# Mutating a minibinder against the repressor SdpR

The target was the bacterial transcriptional repressor SdpR: MERKDILKILKALGDDTRMQIFEMLRDGPLCACKILENLNISQPTLSHHMKILCDCKLVKATKDWKWMHYEIDCGILNVFLSFIGDTKCRR

The starting design was a helical minibinder of 76 residues: GEDEEEEIEMALYMAMEMAHMAKTEKKVEKVIDEFVSAFPAKKALKEAREYRENNPLDERELDLINRIIRRLEAAQ

The predicted pose of the binder on its target:
């Protein structure tokens, strides 16, 4: 993972709405209906935010039966966390 | 561009889910209105027609997508 990929993730999470979406997804995959129950936004607005989260690869969209589900890509998240945590700040 | 088309497609899937789950016709119309007003009609129409062609739709889903398509055709 290069610096440009890390920056994309940081920019995606540097938004209050997208951070809230990320926090919802920590407990597993969700469909748009469930995400919208907790946000006062329209589905086109959610689509905008979700595309940003998917474009940086932090979130993946999968079709489950007839609806799209969104979930954190744990492989991408783990690489991102390894990059950030690779410091001498251990105590 | 292609990024906008992907955003429209994503929004269409969300609109279909929300309209399918809606308990009243007023809520269905609100969901459809929000989608139709959010994007350029020509691009949204292309995505809606592809959705109808590429997905196995039951009677309710076919009614919903056809209503979206008719609204978009009128908006062109």
């Amino acid at each position: 993972m290069e610096r440009k990929d890390i920056l994309k993730i940081l920019k995606a999470l540097g938004d209050d709405t997208r951070m809230q979406i990320f926090e919802m997804l920590r407990d597993g995959p969700l469909c748009a209906c469930k995400i919208l129950e907790n946000l006062n936004i329209s589905q086109p607005t959610l689509s905008h935010h979700m595309k940003i989260l998917c474009d940086c690869k932090l979130v993946k969209a999968t079709k489950d039966w007839k609806w799209m589900h969104y979930e954190i890509d744990c492989g991408i998240l783990n690489v991102f966390l390894s990059f950030i945590g690779d410091t001498k700040c251990r105590r | 561009g292609e990024d906008e088309e992907e955003e429209i497609e994503m929004a269409l899937y969300m609109a279909m889910e929300m309209a399918h789950m809606a308990k009243t016709e007023k809520k269905v119309e609100k969901v459809i209105d929000e989608f139709v007003s959010a994007f350029p009609a020509k691009k949204a129409l292309k995505e809606a027609r592809e959705y109808r062609e590429n997905n196995p739709l039951d009677e309710r889903e076919l009614d919903l997508i056809n209503r979206i398509i008719r609204r978009l055709e009128a908006a062109q």

The site centred on a target helix bearing Gln43, Pro44, Leu46, Ser47, His48, Met50 and Lys51. Beside it lay the target's helical Ala32, Cys33 and Leu36, its strand residues Trp67, Met68 and Tyr70, and its loop residue Lys66. The binder met this surface mainly through its first helix.

All structures and binding effects described here were inferred by computation, and none was observed in an experiment. Each candidate was made from the running best, initially the starting design. Residues belong to the binder unless marked as the target's.

Candidate 1. Tyr51 in the third helix, which only grazed target Trp67, was changed to Phe. Predicted binding was essentially unchanged, and the mutation was not kept. Phe51 made no lasting contact with the target, suggesting that the hydroxyl had contributed little.

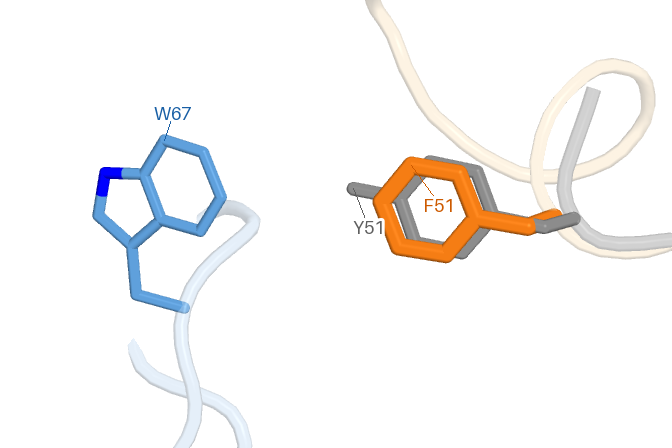
Tyr51 to Phe near target Trp67, with the old side chain in gray, the new one in orange and the target in blue. Throughout, dashed lines are the polar contacts of just the one model drawn; only those that persist from model to model count as bonds in the text.

Candidate 2. Tyr13 to Ile, Glu34 to Lys and Tyr51 to Glu were combined. Tyr13 in the first helix had rested on target Met68, Glu34 in the second had brushed target Ser42, Gln43 and Pro44, and Tyr51 had grazed target Trp67. Predicted affinity was lower. Ile13 and Lys34 kept similar contacts, Glu51 just reached target Lys63, and Glu17 no longer packed against target Ala32. The loss could not be assigned to one mutation.

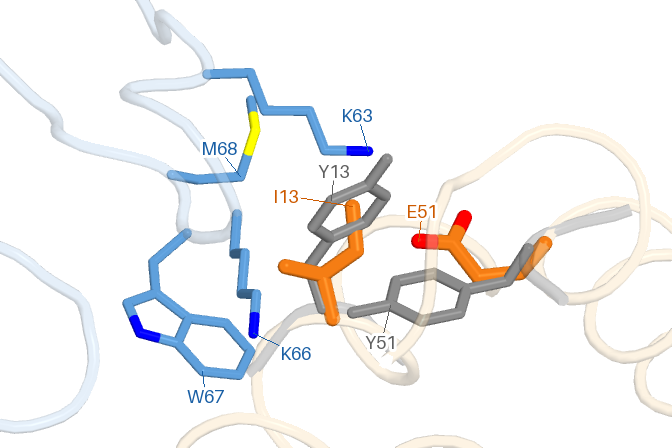
Tyr13 to Ile and Tyr51 to Glu, with target Lys63, Lys66, Trp67 and Met68.

Candidate 3. The first helix received Asp3 to Glu, Met10 to Phe and His20 to Phe. Asp3 had formed a salt bridge with target Lys51 near the like charge of target Asp55. Met10 had lain against target Ser47, Met50 and Lys51, and His20 against target Trp67. Predicted binding was improved, and this became the running best. Glu3 left the interface, Phe10 covered the same residues as methionine, and Phe20 met target Lys66. Glu17 gained packing and a backbone hydrogen bond at target Met68. The rings may have seated the helix better, although this candidate alone could not apportion the credit.

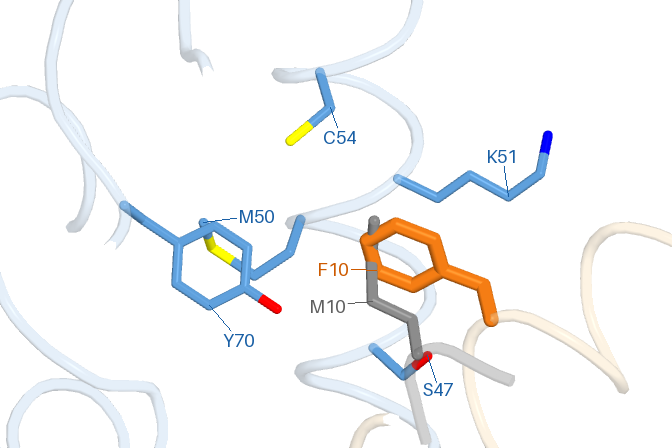
Met10 to Phe, with target Ser47, Met50, Lys51, Cys54 and Tyr70.

Candidate 4. Glu6, a first-helix residue salt-bridged to target Lys51, was changed to Tyr. The mutation was predicted to be damaging. Tyr6 leaned on the same lysine, but a neutral ring apparently could not replace the attraction between opposite charges.

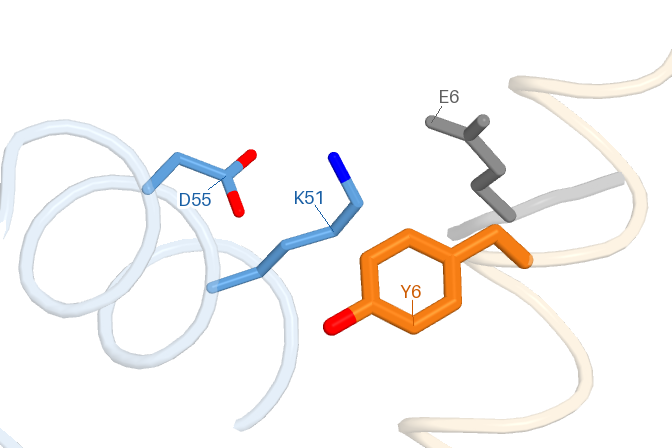
Glu6 to Tyr, with target Lys51 and Asp55.

Candidate 5. Ala11 to Thr was combined with Asp58 to Glu and Glu61 to Val. The backbone of Ala11 had hydrogen-bonded to target Gln43 and Ser47, while Asp58 in a loop and Glu61 in the fourth helix had formed salt bridges with target Lys66. Predicted binding was greatly reduced. The binder could not be placed reliably, so its new contacts were unknown. Crowding by the branched threonine and loss of the charge at position 61 were both plausible causes.

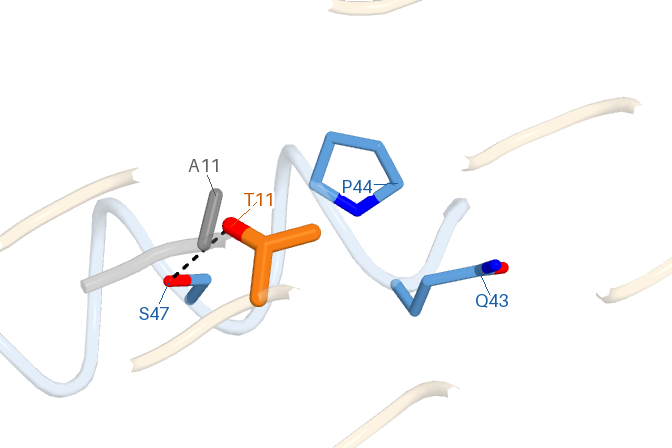
Ala11 to Thr, with target Gln43, Pro44 and Ser47.

Candidate 6. The mutations were Glu6 to Asp, Glu7 to Tyr and Glu61 to Asp. Glu6 and Glu61 had paired with target Lys51 and Lys66, respectively, and Glu7 had hydrogen-bonded to target His48 while touching target Lys51. Predicted affinity was much lower. Asp61 kept its salt bridge, but Asp6 merely touched its lysine. Tyr7 lay against target Ser47 and His48 and bonded to the backbone of target Pro44, and Ala11 lost its bond to target Ser47. The new contacts seemed a poor exchange for the original polar ones.

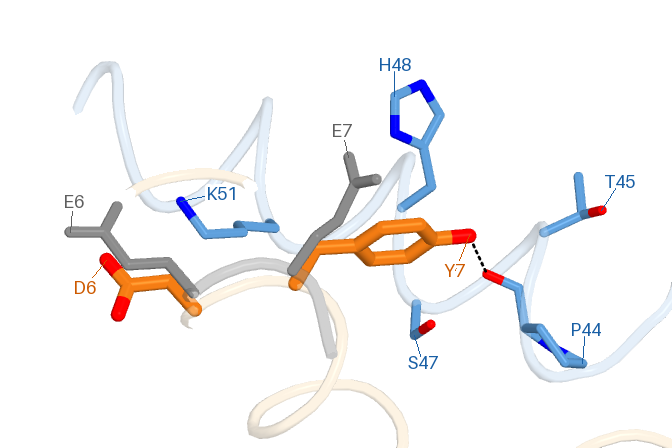
Glu7 to Tyr and Glu6 to Asp, with target Pro44, Ser47, His48 and Lys51.

Candidate 7. Met14, which reached from the middle of the first helix to target Ala32, Gln43, Leu46, Ser47 and Met50, was changed to Asn. This was predicted to be severely damaging. Asn14 hydrogen-bonded to target Ser47 and Tyr70 but no longer reached target Leu46 or Met50. The bonds of a short polar side chain probably could not repay the lost hydrophobic packing.

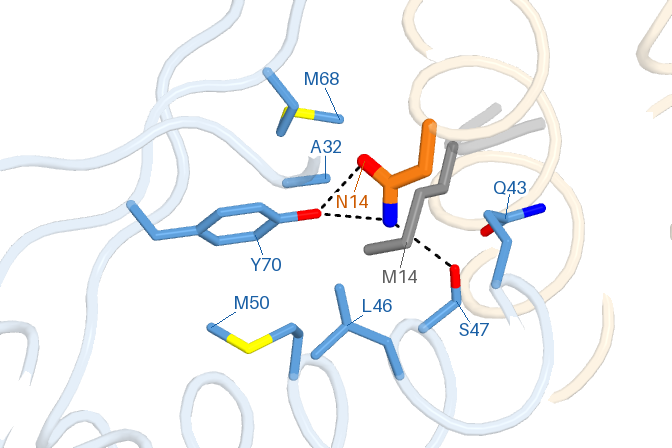
Met14 to Asn, with target Ala32, Gln43, Leu46, Ser47, Met50 and Tyr70.

Candidate 8. Glu7 to Ile, Phe20 to Leu and Glu61 to Pro were made together. Glu7 had engaged target His48 and Lys51, and the other two had met target Lys66. Predicted binding was reduced. All three replacements still touched the target, but the hydrogen bond to target His48 and the salt bridge from position 61 were gone, as were the backbone bonds of Ala11. Nonpolar contact apparently did not make up for them.

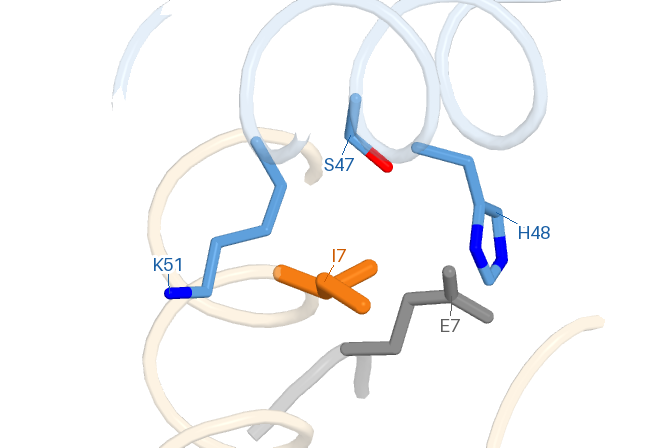
Glu7 to Ile, with target Ser47, His48 and Lys51.

Candidate 9. Glu7 to Tyr was made alone, replacing the hydrogen-bond partner of target His48. The result was a much lower predicted affinity. Tyr7 retained only the contact with target Lys51. Further along the helix, Ala11 lost its bond to target Ser47, and Glu17 and Phe20 lost packing on target Met68 and Lys66, respectively. The glutamate probably helped position the helix, and its replacement could have sufficed to explain candidate 6.

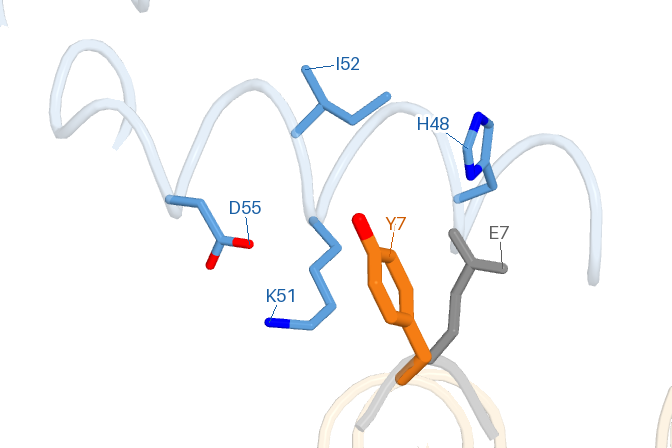
Glu7 to Tyr, with target His48, Lys51, Ile52 and Asp55.

Candidate 10. Ala15 in the first helix, in only faint contact with target Gln43, was changed to Tyr. Predicted binding was sharply reduced, and no dependable bound arrangement emerged. There was probably no room for a ring here, since a residue that contributes little contact may still need to be small.

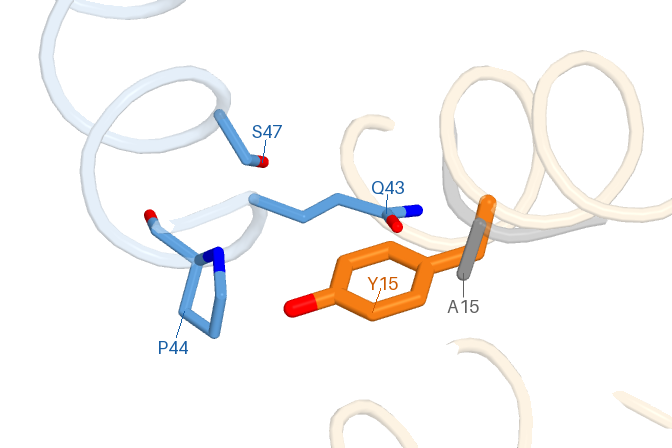
Ala15 to Tyr, with target Gln43, Pro44 and Ser47.

Candidate 11. Phe10 to Asn, Ala15 to His and Phe20 to Gly were combined. Phe10 had covered target Ser47, Met50 and Lys51, Ala15 had grazed target Gln43, and Phe20 had rested on target Lys66. The set was predicted to be highly damaging, and the binder's position was uncertain. Removing the rings, enlarging position 15 and putting flexible glycine in a helix could each have contributed.

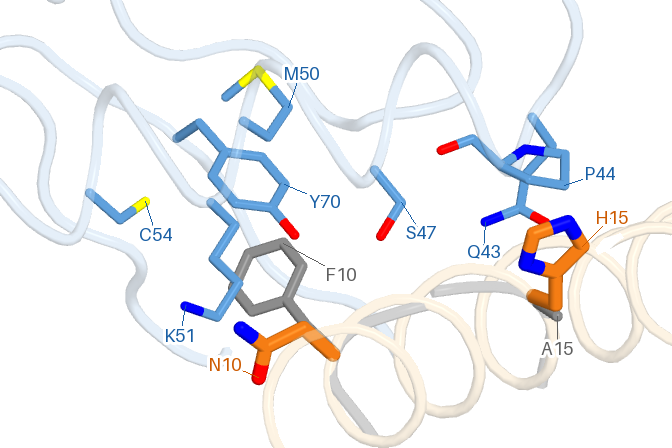
Phe10 to Asn and Ala15 to His, overlaid on the earlier design's pose, with target Gln43, Ser47, Met50 and Lys51.

Candidate 12. Phe10, lying across target Ser47, Met50 and Lys51, was changed to Lys. Predicted affinity was far lower. Lys10 touched only target Lys51, which lost its salt bridge to Glu6. The likely faults were the loss of nonpolar cover for target Met50 and the placing of one positive charge beside another.

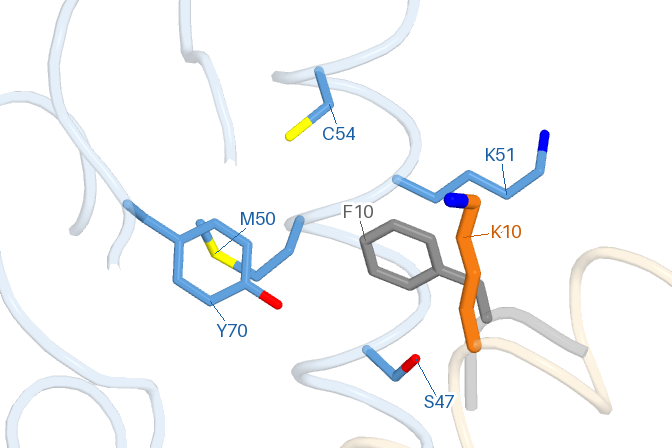
Phe10 to Lys, with target Ser47, Met50, Lys51, Cys54 and Tyr70.

Candidate 13. Ala11, whose backbone bonded to target Gln43 and Ser47, was changed to Ser. The mutation was predicted to be advantageous and joined those of candidate 3 in the running best. Ser11 kept the backbone bond to target Gln43, and its hydroxyl bonded to target Gln43 and Ser47. Serine apparently supplied a polar partner while remaining small enough to fit.

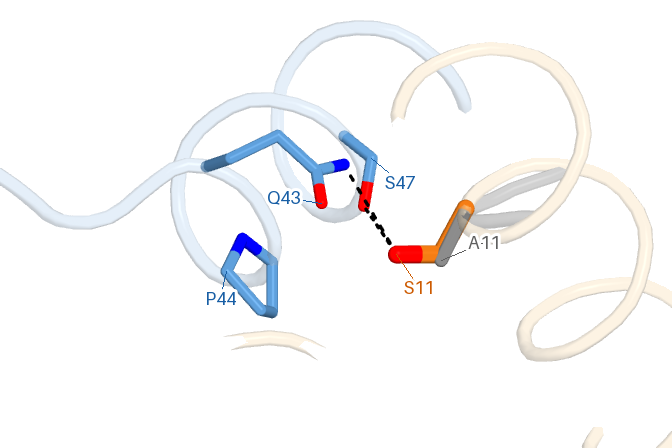
Ala11 to Ser, with target Gln43, Pro44 and Ser47.

Candidate 14. Glu3, which had no persistent contact with the target, was returned to Asp. Predicted binding stayed about the same, and the running best kept Glu3. Asp3 also remained clear of the target, which probably explained why the length of this side chain mattered little.

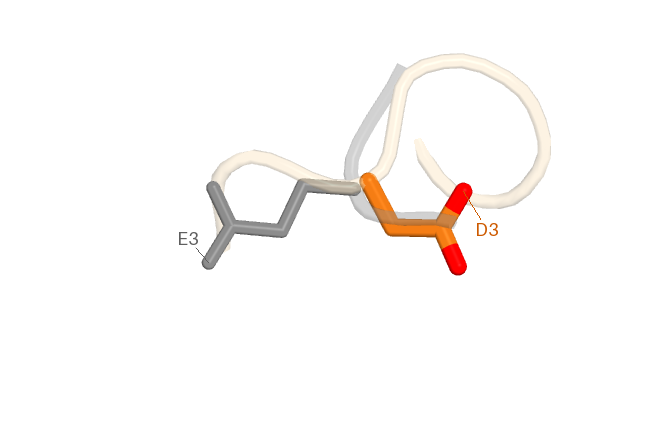
Glu3 to Asp, with no target residue near enough to be drawn.

Candidate 15. Met14, still set among target Ala32, Gln43, Leu46, Ser47 and Met50, was changed to Ile. A large reduction in predicted binding followed. Like asparagine, isoleucine failed to reach target Leu46 and Met50, and Glu17 lost its hold on target Met68. Hydrophobicity alone thus seemed insufficient without the length and flexibility of methionine.

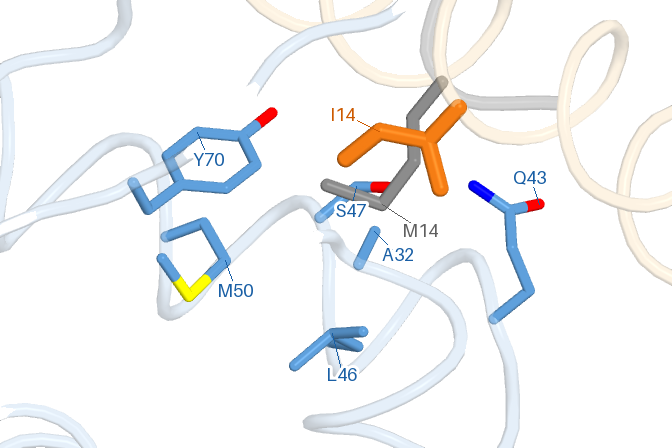
Met14 to Ile, with target Ala32, Gln43, Leu46, Ser47, Met50 and Tyr70.

Candidate 16. Glu3 to Asp, Phe10 to Met and Tyr51 to Phe were combined. Of the old residues, only Phe10 had steadily touched the target, at its Ser47, Met50 and Lys51. Predicted affinity was much lower. Met10 kept those neighbours and Asp3 paired with target Lys51, but Ser11 lost its bond to target Ser47 and Glu17 parted from target Met68. Suspicion fell on position 10, because the other mutations had each been about neutral earlier.

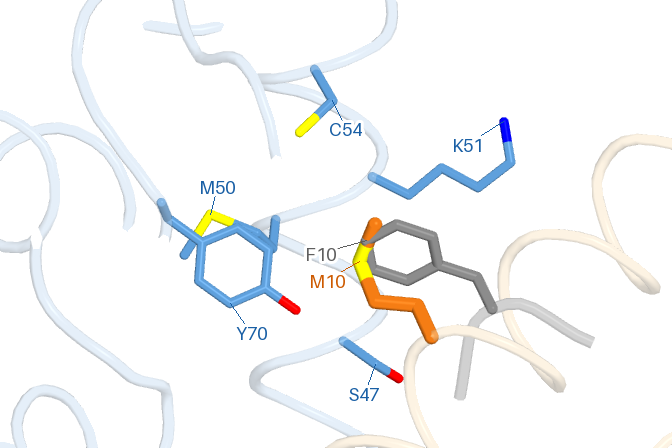
Phe10 to Met, with target Ser47, Met50, Lys51, Cys54 and Tyr70.

Candidate 17. Phe10 to Met was made alone, opposite target Ser47, Met50 and Lys51. It was predicted to be strongly damaging. Methionine touched the same residues, yet the links from Ser11 to target Ser47 and from Glu17 to target Met68 again disappeared. The rigid ring probably held the helix in a position that suited those bonds, which also pointed to Phe10 as a source of the gain in candidate 3.

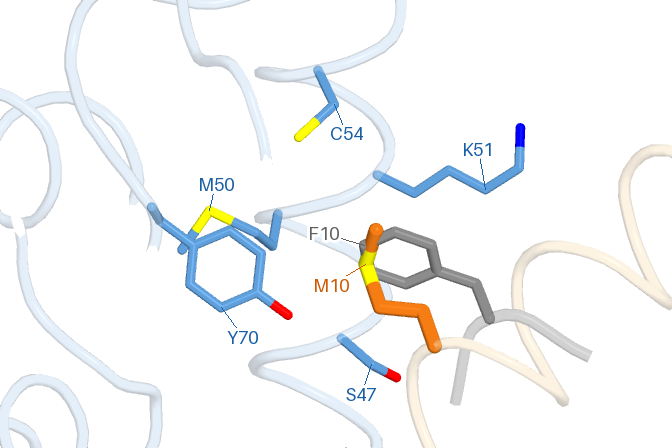
Phe10 to Met, shown beside target Ser47, Met50, Lys51, Cys54 and Tyr70.

Candidate 18. Phe39, a loop residue resting on target Pro44, was changed to Tyr. The mutation was predicted to be tolerated, with no clear gain, and was not carried forward. Tyr39 stayed on the proline, and Ser11 bonded to target Ser47 through its backbone instead of its side chain. Either aromatic ring appeared to serve.

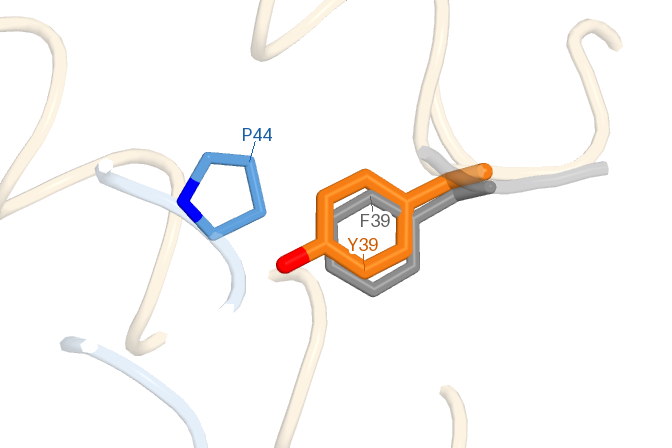
Phe39 to Tyr, with target Pro44.

Candidate 19. Glu34 in the second helix, which by now lay against target Ser42 and Pro44 and bonded to the backbone of target Gln43, was changed to Asn. Predicted binding was reduced. Asn34 kept only the contact with target Pro44. The shorter, neutral side chain was probably less able to engage the start of the target helix, where exposed backbone amides often attract a carboxylate.

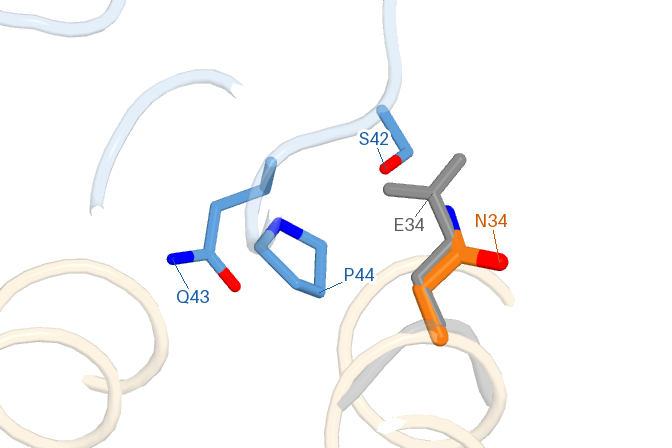
Glu34 to Asn, with target Ser42, Gln43 and Pro44.

The best design overall was candidate 13, which carried Asp3 to Glu, Met10 to Phe, Ala11 to Ser and His20 to Phe. Its predicted binding was greatly improved over the start, and its interface was modelled with confidence.

Its sequence was: GEEEEEEIEFSLYMAMEMAFMAKTEKKVEKVIDEFVSAFPAKKALKEAREYRENNPLDERELDLINRIIRRLEAAQ

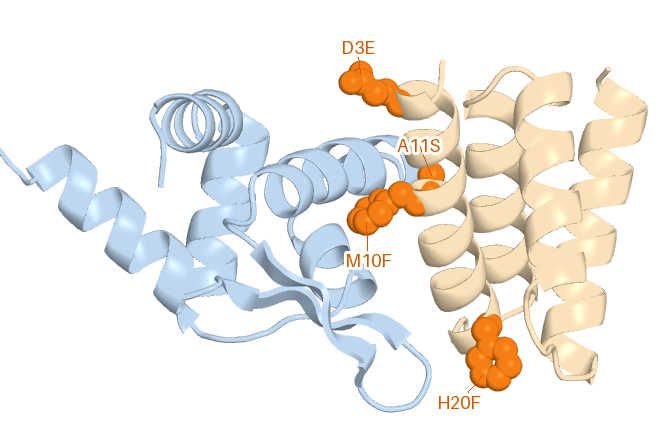
The final complex, with the target in pale blue, the binder in pale orange and the side chains that differ from the start as orange spheres.

The predictions favored an interface carried by the binder's first helix. Its core needed the aromatic Phe10 over target Ser47, Met50 and Lys51, the long, flexible Met14 reaching target Leu46 and Met50, and the small hydroxyl of Ser11 between target Gln43 and Ser47. Around this core they favored acidic side chains, with Glu6 at target Lys51, Glu7 at target His48 and Glu34 at the backbone of target Gln43. Glu17 at target Met68, and Phe20, Asp58 and Glu61 at target Lys66, also belonged to the modelled interface, although none was tested alone. Position 3 accepted either acid, and positions 39 and 51 either Phe or Tyr.

The predictions disfavored shorter side chains at position 14, Met or Lys at position 10, bulk at position 15, and neutral replacements for the glutamates at positions 6, 7 and 34. New contacts at a mutated position were no assurance of higher predicted affinity, particularly when hydrogen bonds elsewhere along the helix were lost.